Scientist: The target is a LysM domain-containing protein from Eubacteriales: MKYTIKKGDTLARISYRFKTPLKSIIYANNITSPDTINVGDTIIIPDEQDNPFAIEIITKNRILKLLSNDKVLKEYSVAVGKPSTPTPKGSWTIIKKGLWGEQFGGYFMQLSVPWGIYGIHGTNKPWSIGTRASNGCIRMYSNQAAEVYSIIPLNTPVLIY

The starting binder is a nanobody: EVQLLESGGGEVQPGGSLRLSCAASGFTWSNYYDSWYRQAPGKQREWVSVINPGGRTVYAESVKGRFTISRDNAKNTLYLQMSSLRAEDTAVYYCAKAGGIRFSQSQYWGQGTLVTVKP

This is the structural model for those sequences.
């Protein structure tokens, strides 16, 4: 949604009021300090409709890029699928998010792949990051998965190539 | 209701060209990663190409340099220009839209259009 800053607003209060993580709001609007927002400014509060975020995963390089407004914000090393169980290339979306158990390292972000259950998630196998070790899911260090999980809404586009 | 309708498939000689179209209704192409996929007989559906909201394009290695994805927002239409066609390009081609939970829980697909490259 779009929101106009009112007298007495802080980003923390806006984050709490709209149940939207603070980092998500900061990254969506390229906010570098609290002093850069003024009464009357219009900001994006990310949601499924007003979603400036995208994820691009480069399987050859085992890299996940987090984008806002088509600009790379962060890059993460990831594990991808083994050659026998490859990560599905294509253009997908995040359809479901969940704080699942130890085998996923938490922070499961499910992809819209119609023929199987694939996701981006943390891992209890951090030594596998940077390799082709999974059964097709994209593994992240769990703290980095938590960060991406907190930023992106449902329906975030995910390109895997 | 969201609908995607592919057209422009047909029979072509090796080295020939075709232009596929995907007309969209119930939404616009802006703000989405819009894609072409294909499925050859007896094979899994494979990704071919994508165009992102900023107009940046990415291609599968097997079609790079031969296929061009584009879109026309005024006509609400996605295109795939195919050239230097080969027998291995024979498949049903699908357009797909990735994004917008308004369009239900999964990726939207068209019905497909058949491209046959003669041996």
């Amino acid at each position: 949604m779009k929101y106009t800053i009112k007298k007495g607003d802080t980003l923390a209060r806006i984050s709490y009021r709209f149940k939207t993580p603070l980092k998500s709001i900061i990254y969506a609007n390229n906010i570098t300090s609290p002093d850069t927002i003024n009464v009357g400014d219009t900001i994006i509060i990310p949601d499924e409709q007003d979603n400036p975020f995208a994820i691009e995963i480069i399987t050859k390089n085992r890299i996940l890029k987090l984008l806002s407004n088509d600009k790379v914000l962060k890059e993460y090393s990831v594990a991808v699928g083994k050659p026998s169980t490859p990560t599905p290339k294509g253009s997908w979306t995040i359809i479901k998010k969940g704080l699942w158990g130890e085998q996923f390292g938490g922070y499961f972000m499910q992809l819209s792949v119609p023929w199987g259950i694939y996701g981006i998630h943390g891992t209890n196998k951090p030594w596998s990051i940077g390799t082709r070790a999974s059964n097709g899911c994209i593994r992240m260090y769990s703290n980095q998965a938590a960060e991406v999980y907190s930023i992106i809404p449902l329906n975030t586009p995910v390109l895997i190539y | 209701e969201v609908q995607l309708l592919e057209s422009g498939g047909g029979e072509v000689q090796p080295g020939g060209s075709l232009r596929l179209s995907c007309a969209a209704s119930g939404f616009t192409w802006s703000n989405y990663y819009d894609s072409w996929y294909r499925q050859a007989p007896g094979k899994q559906r494979e990704w071919v190409s994508v165009i992102n909201p900023g107009g940046r394009t990415v291609y599968a290695e097997s079609v790079k340099g031969r296929f061009t994805i584009s879109r026309d927002n005024a006509k609400n239409t996605l295109y795939l220009q195919m050239s230097s066609l080969r027998a291995e390009d024979t498949a049903v081609y699908y357009c797909a839209k990735a994004g917008g939970i308004r369009f239900s829980q999964s990726q939207y697909w068209g019905q497909g259009t058949l491209v046959t490259v003669k041996p």

Where do they meet, numbering each chain sequentially rather than by an antibody scheme?

Colleague: Mostly along target strands. Binder Tyr33, Trp47, Val50 and Val58 cover a patch around target Pro157, Leu159 and Tyr161. Binder Tyr37, Ala98 and Gln107 meet the target's Gly90 to Trp92 stretch, while binder Arg56 pairs with target Glu56 and Asp70. All structures and binding effects here are computed from a model's assessment of the interface, not measured.

Scientist: Binder Tyr33 touches target Ala54, Pro157 and Leu159 and hydrogen-bonds to Glu56; binder Val58 touches target Leu159 and Tyr161. Tell me what Y33L/V58L does to affinity.

Colleague: Lowers it sharply, by prediction. Leu58 keeps valine's partners, but Leu33 loses target Ala54 and Glu56 while reaching Ser91. Leucine's shorter reach and missing hydroxyl may be responsible.

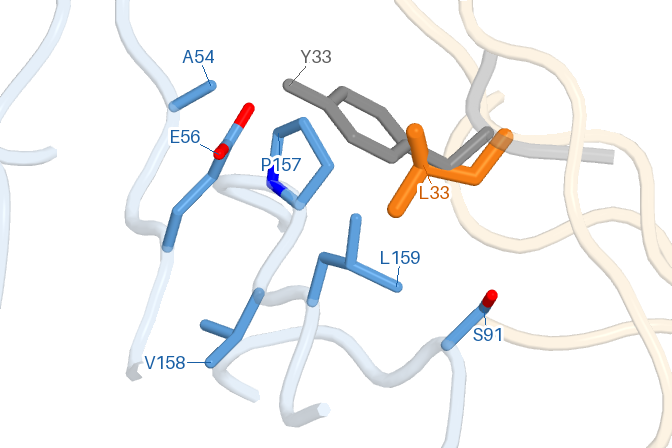
Y33L near target Glu56, Pro157 and Leu159, with the old side chain gray, the new orange and target residues blue. Here and below, any dashes link polar atoms that lie close in one sampled model; the text follows the consensus of the predictions, so the two can differ.

Scientist: Binder Arg102 has no steady contact. Any binding penalty from Y33F/R102S?

Colleague: Yes, a large predicted penalty. Phe33 keeps target Ala54 and Pro157 but loses Glu56 and Leu159, and Ser102 grazes target Asn155. The hydroxyl may matter, though this candidate doesn't isolate it.

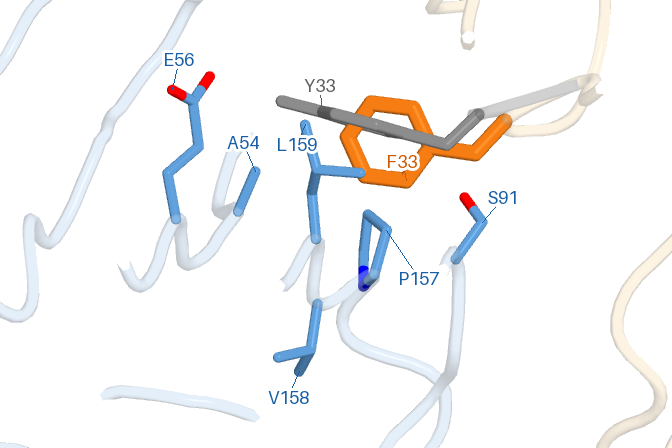
Y33F near target Ala54, Glu56 and Pro157.

Scientist: At those same positions, does Y33V/R102Q give better affinity than the running best, still the start?

Colleague: No, much poorer modelled affinity. The pose shifts, Val33 holds only target Pro157, and Gln102 finds no partner. Valine probably covers too little of the patch.

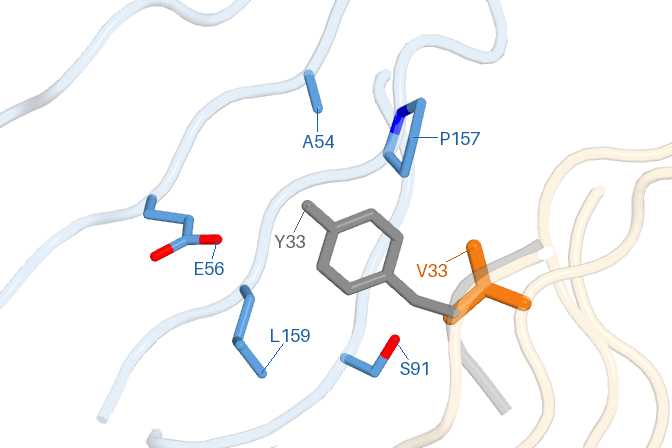
Y33V near target Ala54, Pro157 and Leu159.

Scientist: In CDR3, Gly99 grazes target Thr93, and both it and Gly100 graze target Asn155. What would you expect G99D/G100R to do to binding?

Colleague: Probably weaken it. The pose shifts, Arg100 hydrogen-bonds to target Asn51's backbone, and Asp99 has no lasting contact. The loop may need glycine's flexibility.

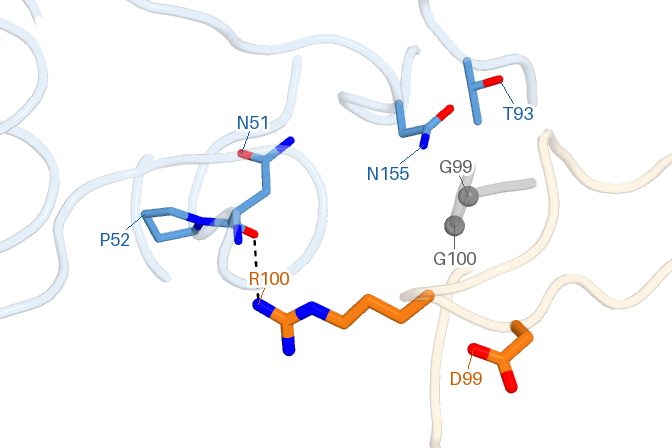
G99D/G100R with target Asn51, Thr93 and Asn155.

Scientist: Binder Asn52 hydrogen-bonds to target Asp70; binder Gln107 bonds to target Ser91's backbone and rests against Trp92. After N52Y/Q107L, how well does it bind?

Colleague: Probably far less well. No reliable pose emerges, so contacts can't explain it, though both replacements remove hydrogen-bonding amides.

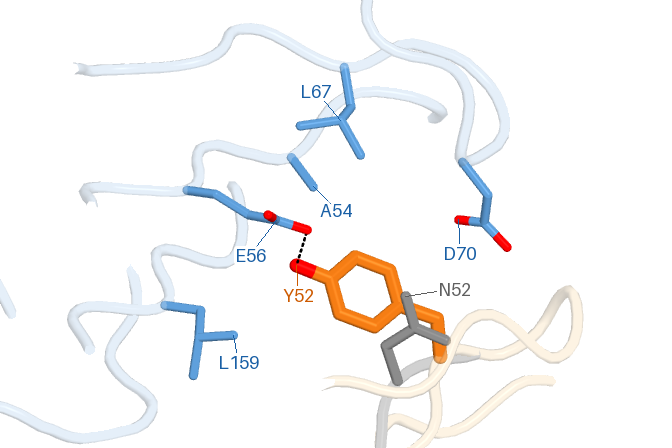
N52Y with target Glu56, Leu67 and Asp70.

Scientist: Like Asn52, binder Gly54 meets target Asp70, though faintly, and binder Ala98 touches target Ser91. What happens if we go with N52H/G54R/A98Q?

Colleague: Predicted binding gets weaker. His52 and Arg54 engage target Asp70, and Gln98 hydrogen-bonds to target Ser91 and Trp92, but binder Arg56 loses Asp70. Crowding may outweigh the added bonds.

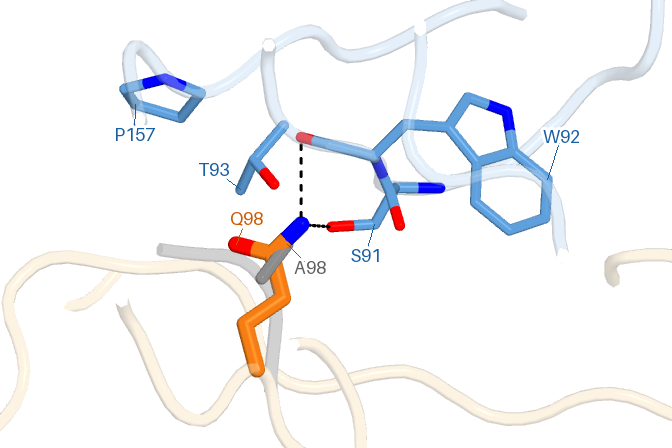
A98Q near target Ser91, Trp92 and Thr93.

Scientist: Binder Gln105 has no steady partner, unlike Tyr33 on its patch. Any penalty from Y33F/Q105Y?

Colleague: Yes, a computed penalty. In a shifted pose, Tyr105 engages target Glu48, Thr93 and Asn155, while Phe33 lacks the bond to target Glu56. The gains apparently fail to compensate.

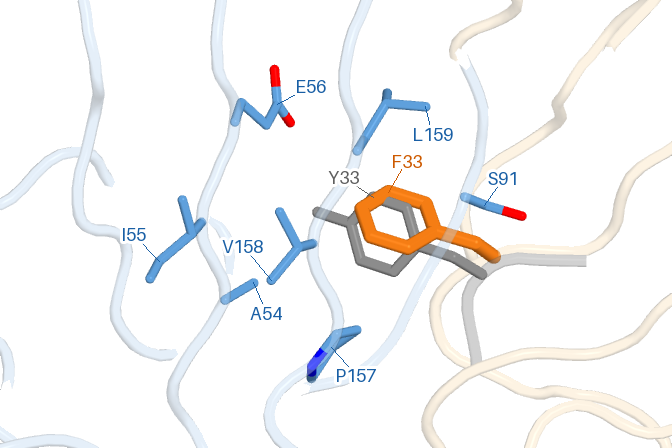
Y33F near target Ser91, Pro157, Val158 and Leu159.

Scientist: Binder Asp34 and Phe103 lack steady contacts, and Gly54 skims target Asp70. Does D34M/G54S/F103S give better affinity?

Colleague: Yes, better predicted affinity, and this candidate becomes the running best. Ser54 hydrogen-bonds to target Asp70, which binder Arg56 releases. Ser103 bonds to target Glu48 and touches Leu154. Small hydroxyl side chains plausibly suit these acids, although Met34 could contribute without touching the target.

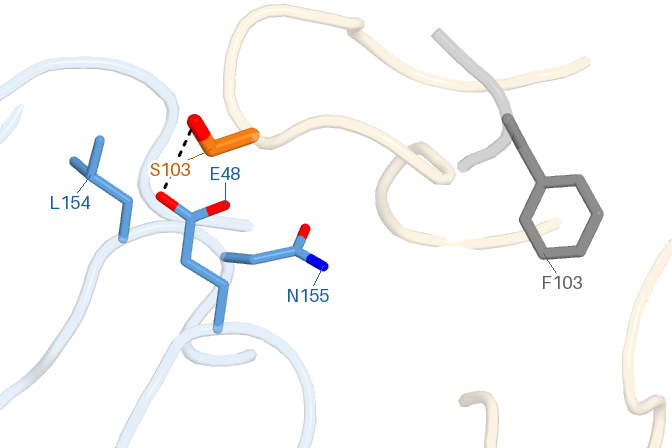
F103S near target Glu48 and Leu154, with the old binder laid onto the new pose.

Scientist: With Ser103 so placed, and binder Val58 against target Leu159 and Tyr161, what would you expect V58I/S103K to do to binding?

Colleague: Probably nothing, so it isn't kept. Ile58 retains both partners, and Lys103 only brushes target Glu48. Binder Arg56 regains target Asp70 and binder Gln107 bonds to target Ser112, perhaps offsetting that loss.

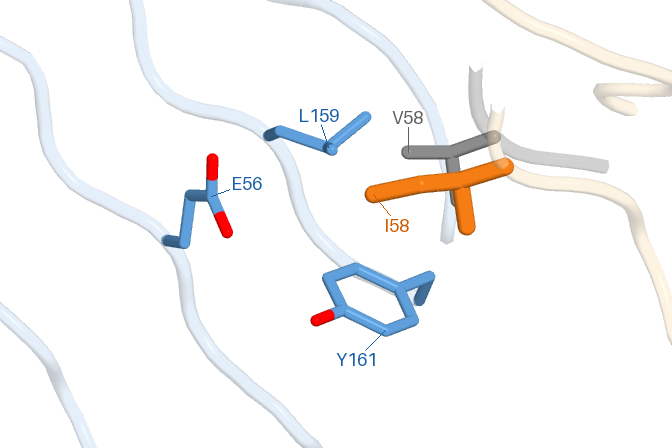
V58I near target Leu159 and Tyr161.

Scientist: Binder Tyr33 now rests only on target Pro157, while binder Gln107 still holds target Ser91 and Trp92. After Y33V/Q107T, how well does it bind?

Colleague: Probably far less well. Val33 keeps Pro157, but Thr107 loses the Ser91 bond and merely skims target Trp92 and Ser112. Threonine may be too short.

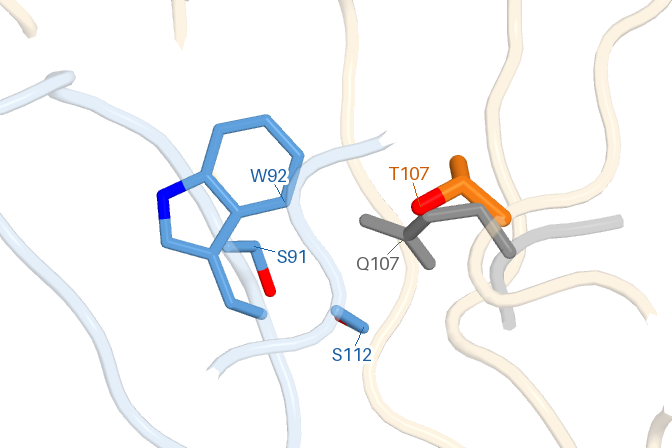
Q107T near target Ser91, Trp92 and Ser112.

Scientist: Binder Arg56 forms a salt bridge with target Glu56, and binder Ala98 grazes target Ser91 and Thr93. What happens with R56Y/A98S?

Colleague: Modelled binding gets much weaker. Ser98 hydrogen-bonds to target Ser91 and Ser112, but Tyr56 hardly reaches Glu56, and binder Ser103 loses its contacts. Removing the charge pair is a likely cost.

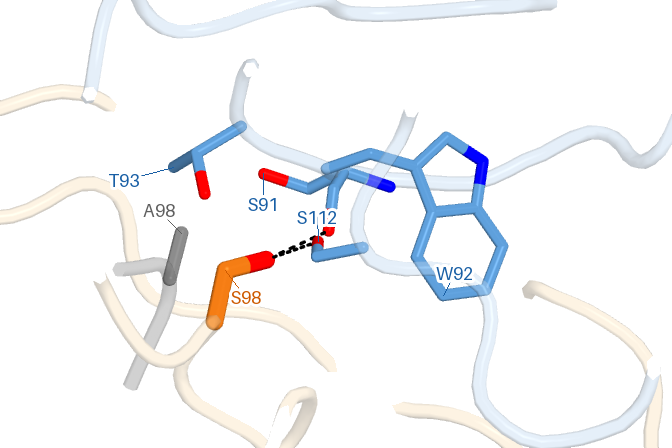
A98S near target Ser91, Thr93 and Ser112.

Scientist: Binder Tyr33 meets target Pro157, binder Ser103 holds target Glu48 and Leu154, and binder Ser104 brushes target Ile95. Tell me what Y33R/S103D/S104D does to affinity.

Colleague: Lowers it, by prediction. Arg33 keeps Pro157, but neither aspartate finds a partner. Target Glu48 may repel the added negative charge.

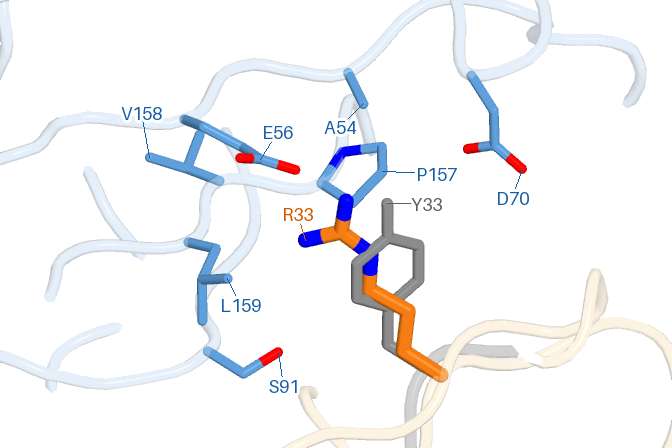
Y33R near target Glu56, Asp70 and Pro157.

Scientist: Binder Asn52 bonds to target Asp70, and binder Gln105 now skims target Ile95. Any penalty from N52V/Q105T?

Colleague: None; it's a predicted bonus, giving a new running best. Val52 and Thr105 touch those same partners only lightly, but binder Ser54 settles against Asp70 and binder Arg56 regains its salt bridge there. Valine may leave its neighbours better access to the acid.

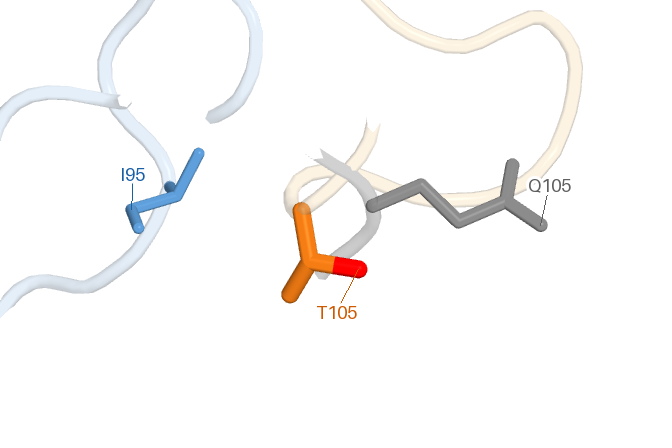
Q105T near target Ile95.

Scientist: Binder Val58 lies against target Leu159 and Tyr161, and binder Gly100's backbone now bonds to target Asn155. Does V58W/G100H give better affinity?

Colleague: No, far poorer computed affinity. Those contacts survive, and Trp58 adds a hydrogen bond to Tyr161, but binder Trp47 loses Leu159. The extra bulk may disturb neighbouring packing.

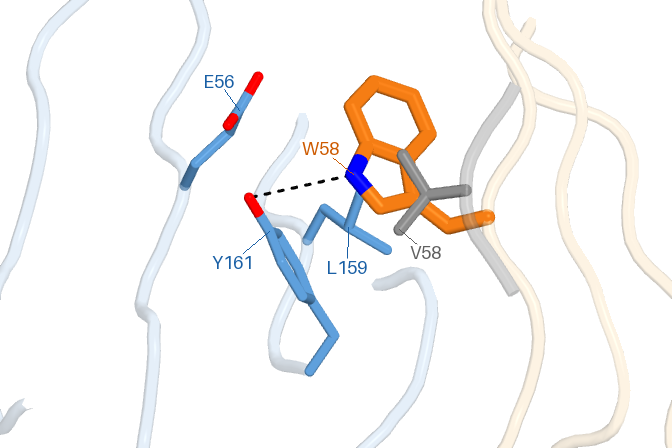
V58W near target Glu56, Leu159 and Tyr161.

Scientist: Binder Gly100 has that backbone bond, and Gly99 grazes target Thr93 and Asn155. What would you expect G99D/G100Y to do to binding?

Colleague: Probably weaken it greatly. Asp99 gains nothing, Tyr100 loses the bond, and binder Tyr37 leaves target Trp92. Again, the glycines may permit a loop shape that larger residues resist.

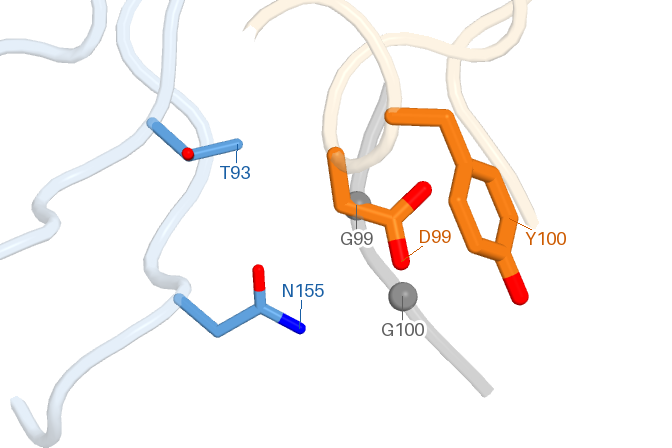
G99D/G100Y near target Thr93 and Asn155, with the old binder laid onto the new pose.

Scientist: Binder Val52 brushes target Asp70, and binder Ser104 now has no steady partner. After V52R/S104W, how well does it bind?

Colleague: Probably far less well. The pose is too uncertain to interpret. As with tyrosine earlier, position 52 may lack room, even for a charge that complements Asp70.

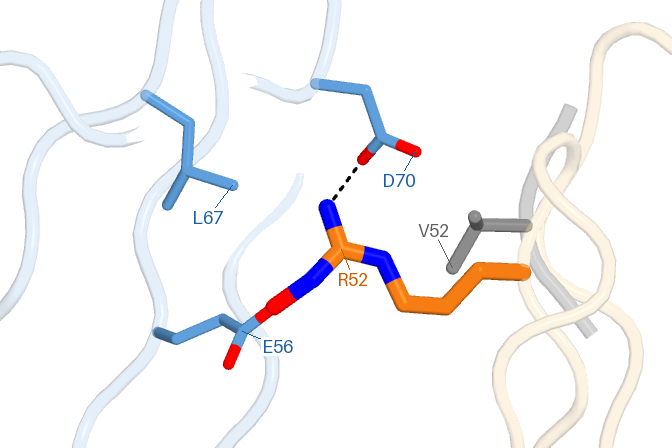
V52R with target Glu56, Leu67 and Asp70.

Scientist: Binder Trp29, in CDR1, has no steady contact, and Thr105 skims target Ile95. What happens with W29L/T105Q?

Colleague: Predicted binding improves, and both replacements are kept. Neither new residue holds the target, but the pose shifts: binder Ala98, Gly99 and Ile101 gain target Trp92, Thr93 and Glu48, respectively, while binder Tyr37, Gly100 and Gln107 give up some contact. The benefit seems indirect.

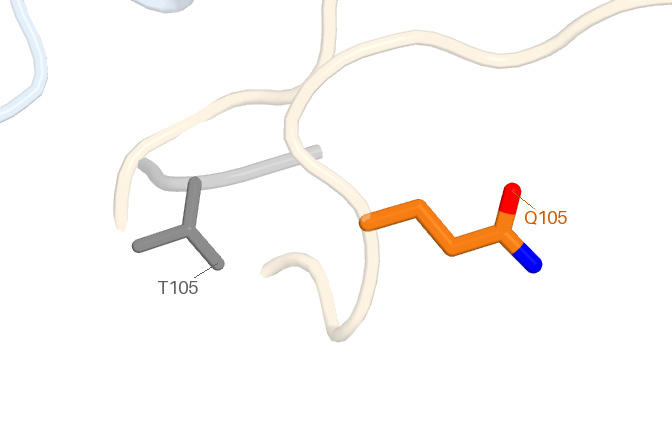
T105Q with the old binder laid onto the new pose and no target residue close enough to draw.

Scientist: Which candidate is best overall?

Colleague: That one, carrying W29L/D34M/N52V/G54S/F103S. It has a confidently modelled interface and is predicted to bind far better than the start: EVQLLESGGGEVQPGGSLRLSCAASGFTLSNYYMSWYRQAPGKQREWVSVIVPSGRTVYAESVKGRFTISRDNAKNTLYLQMSSLRAEDTAVYYCAKAGGIRSSQSQYWGQGTLVTVKP

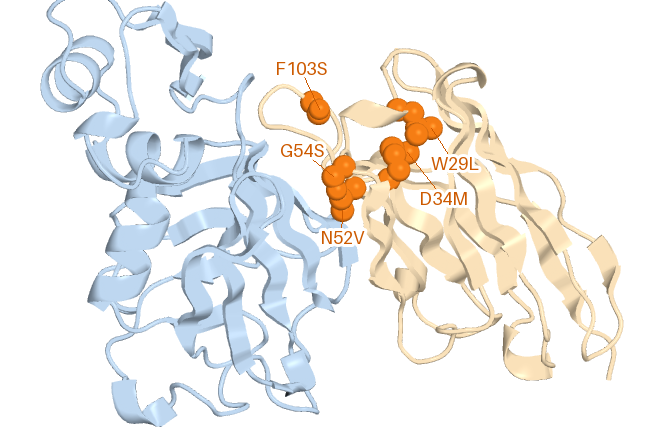
The final complex, with the target pale blue, the binder pale orange and side chains differing from the start as orange spheres.

Scientist: So what does this target want from a binder?

Colleague: The predictions favor aromatic and compact hydrophobic side chains, binder Tyr33, Trp47, Val50 and Val58, over target Pro157, Leu159 and Tyr161. Isoleucine seems tolerated at 58. Facing target Glu56 and Asp70, they favor the binder's positive Arg56 and small, polar Ser54, with compact Val52 alongside. Binder Tyr37, Ala98 and Gln107 cover target Gly90 to Trp92, while binder Ile101 follows two flexible glycines and lies against target Glu48, Ile95 and Leu154.

They disfavor candidates that replace binder Tyr33, Arg56, Gln107 or those glycines, put large side chains at 52, 58 or 98, or add acids to CDR3. Replacements came in groups, so individual blame remains an inference, but extra hydrogen bonds repeatedly fail to rescue candidates that disturb existing contacts.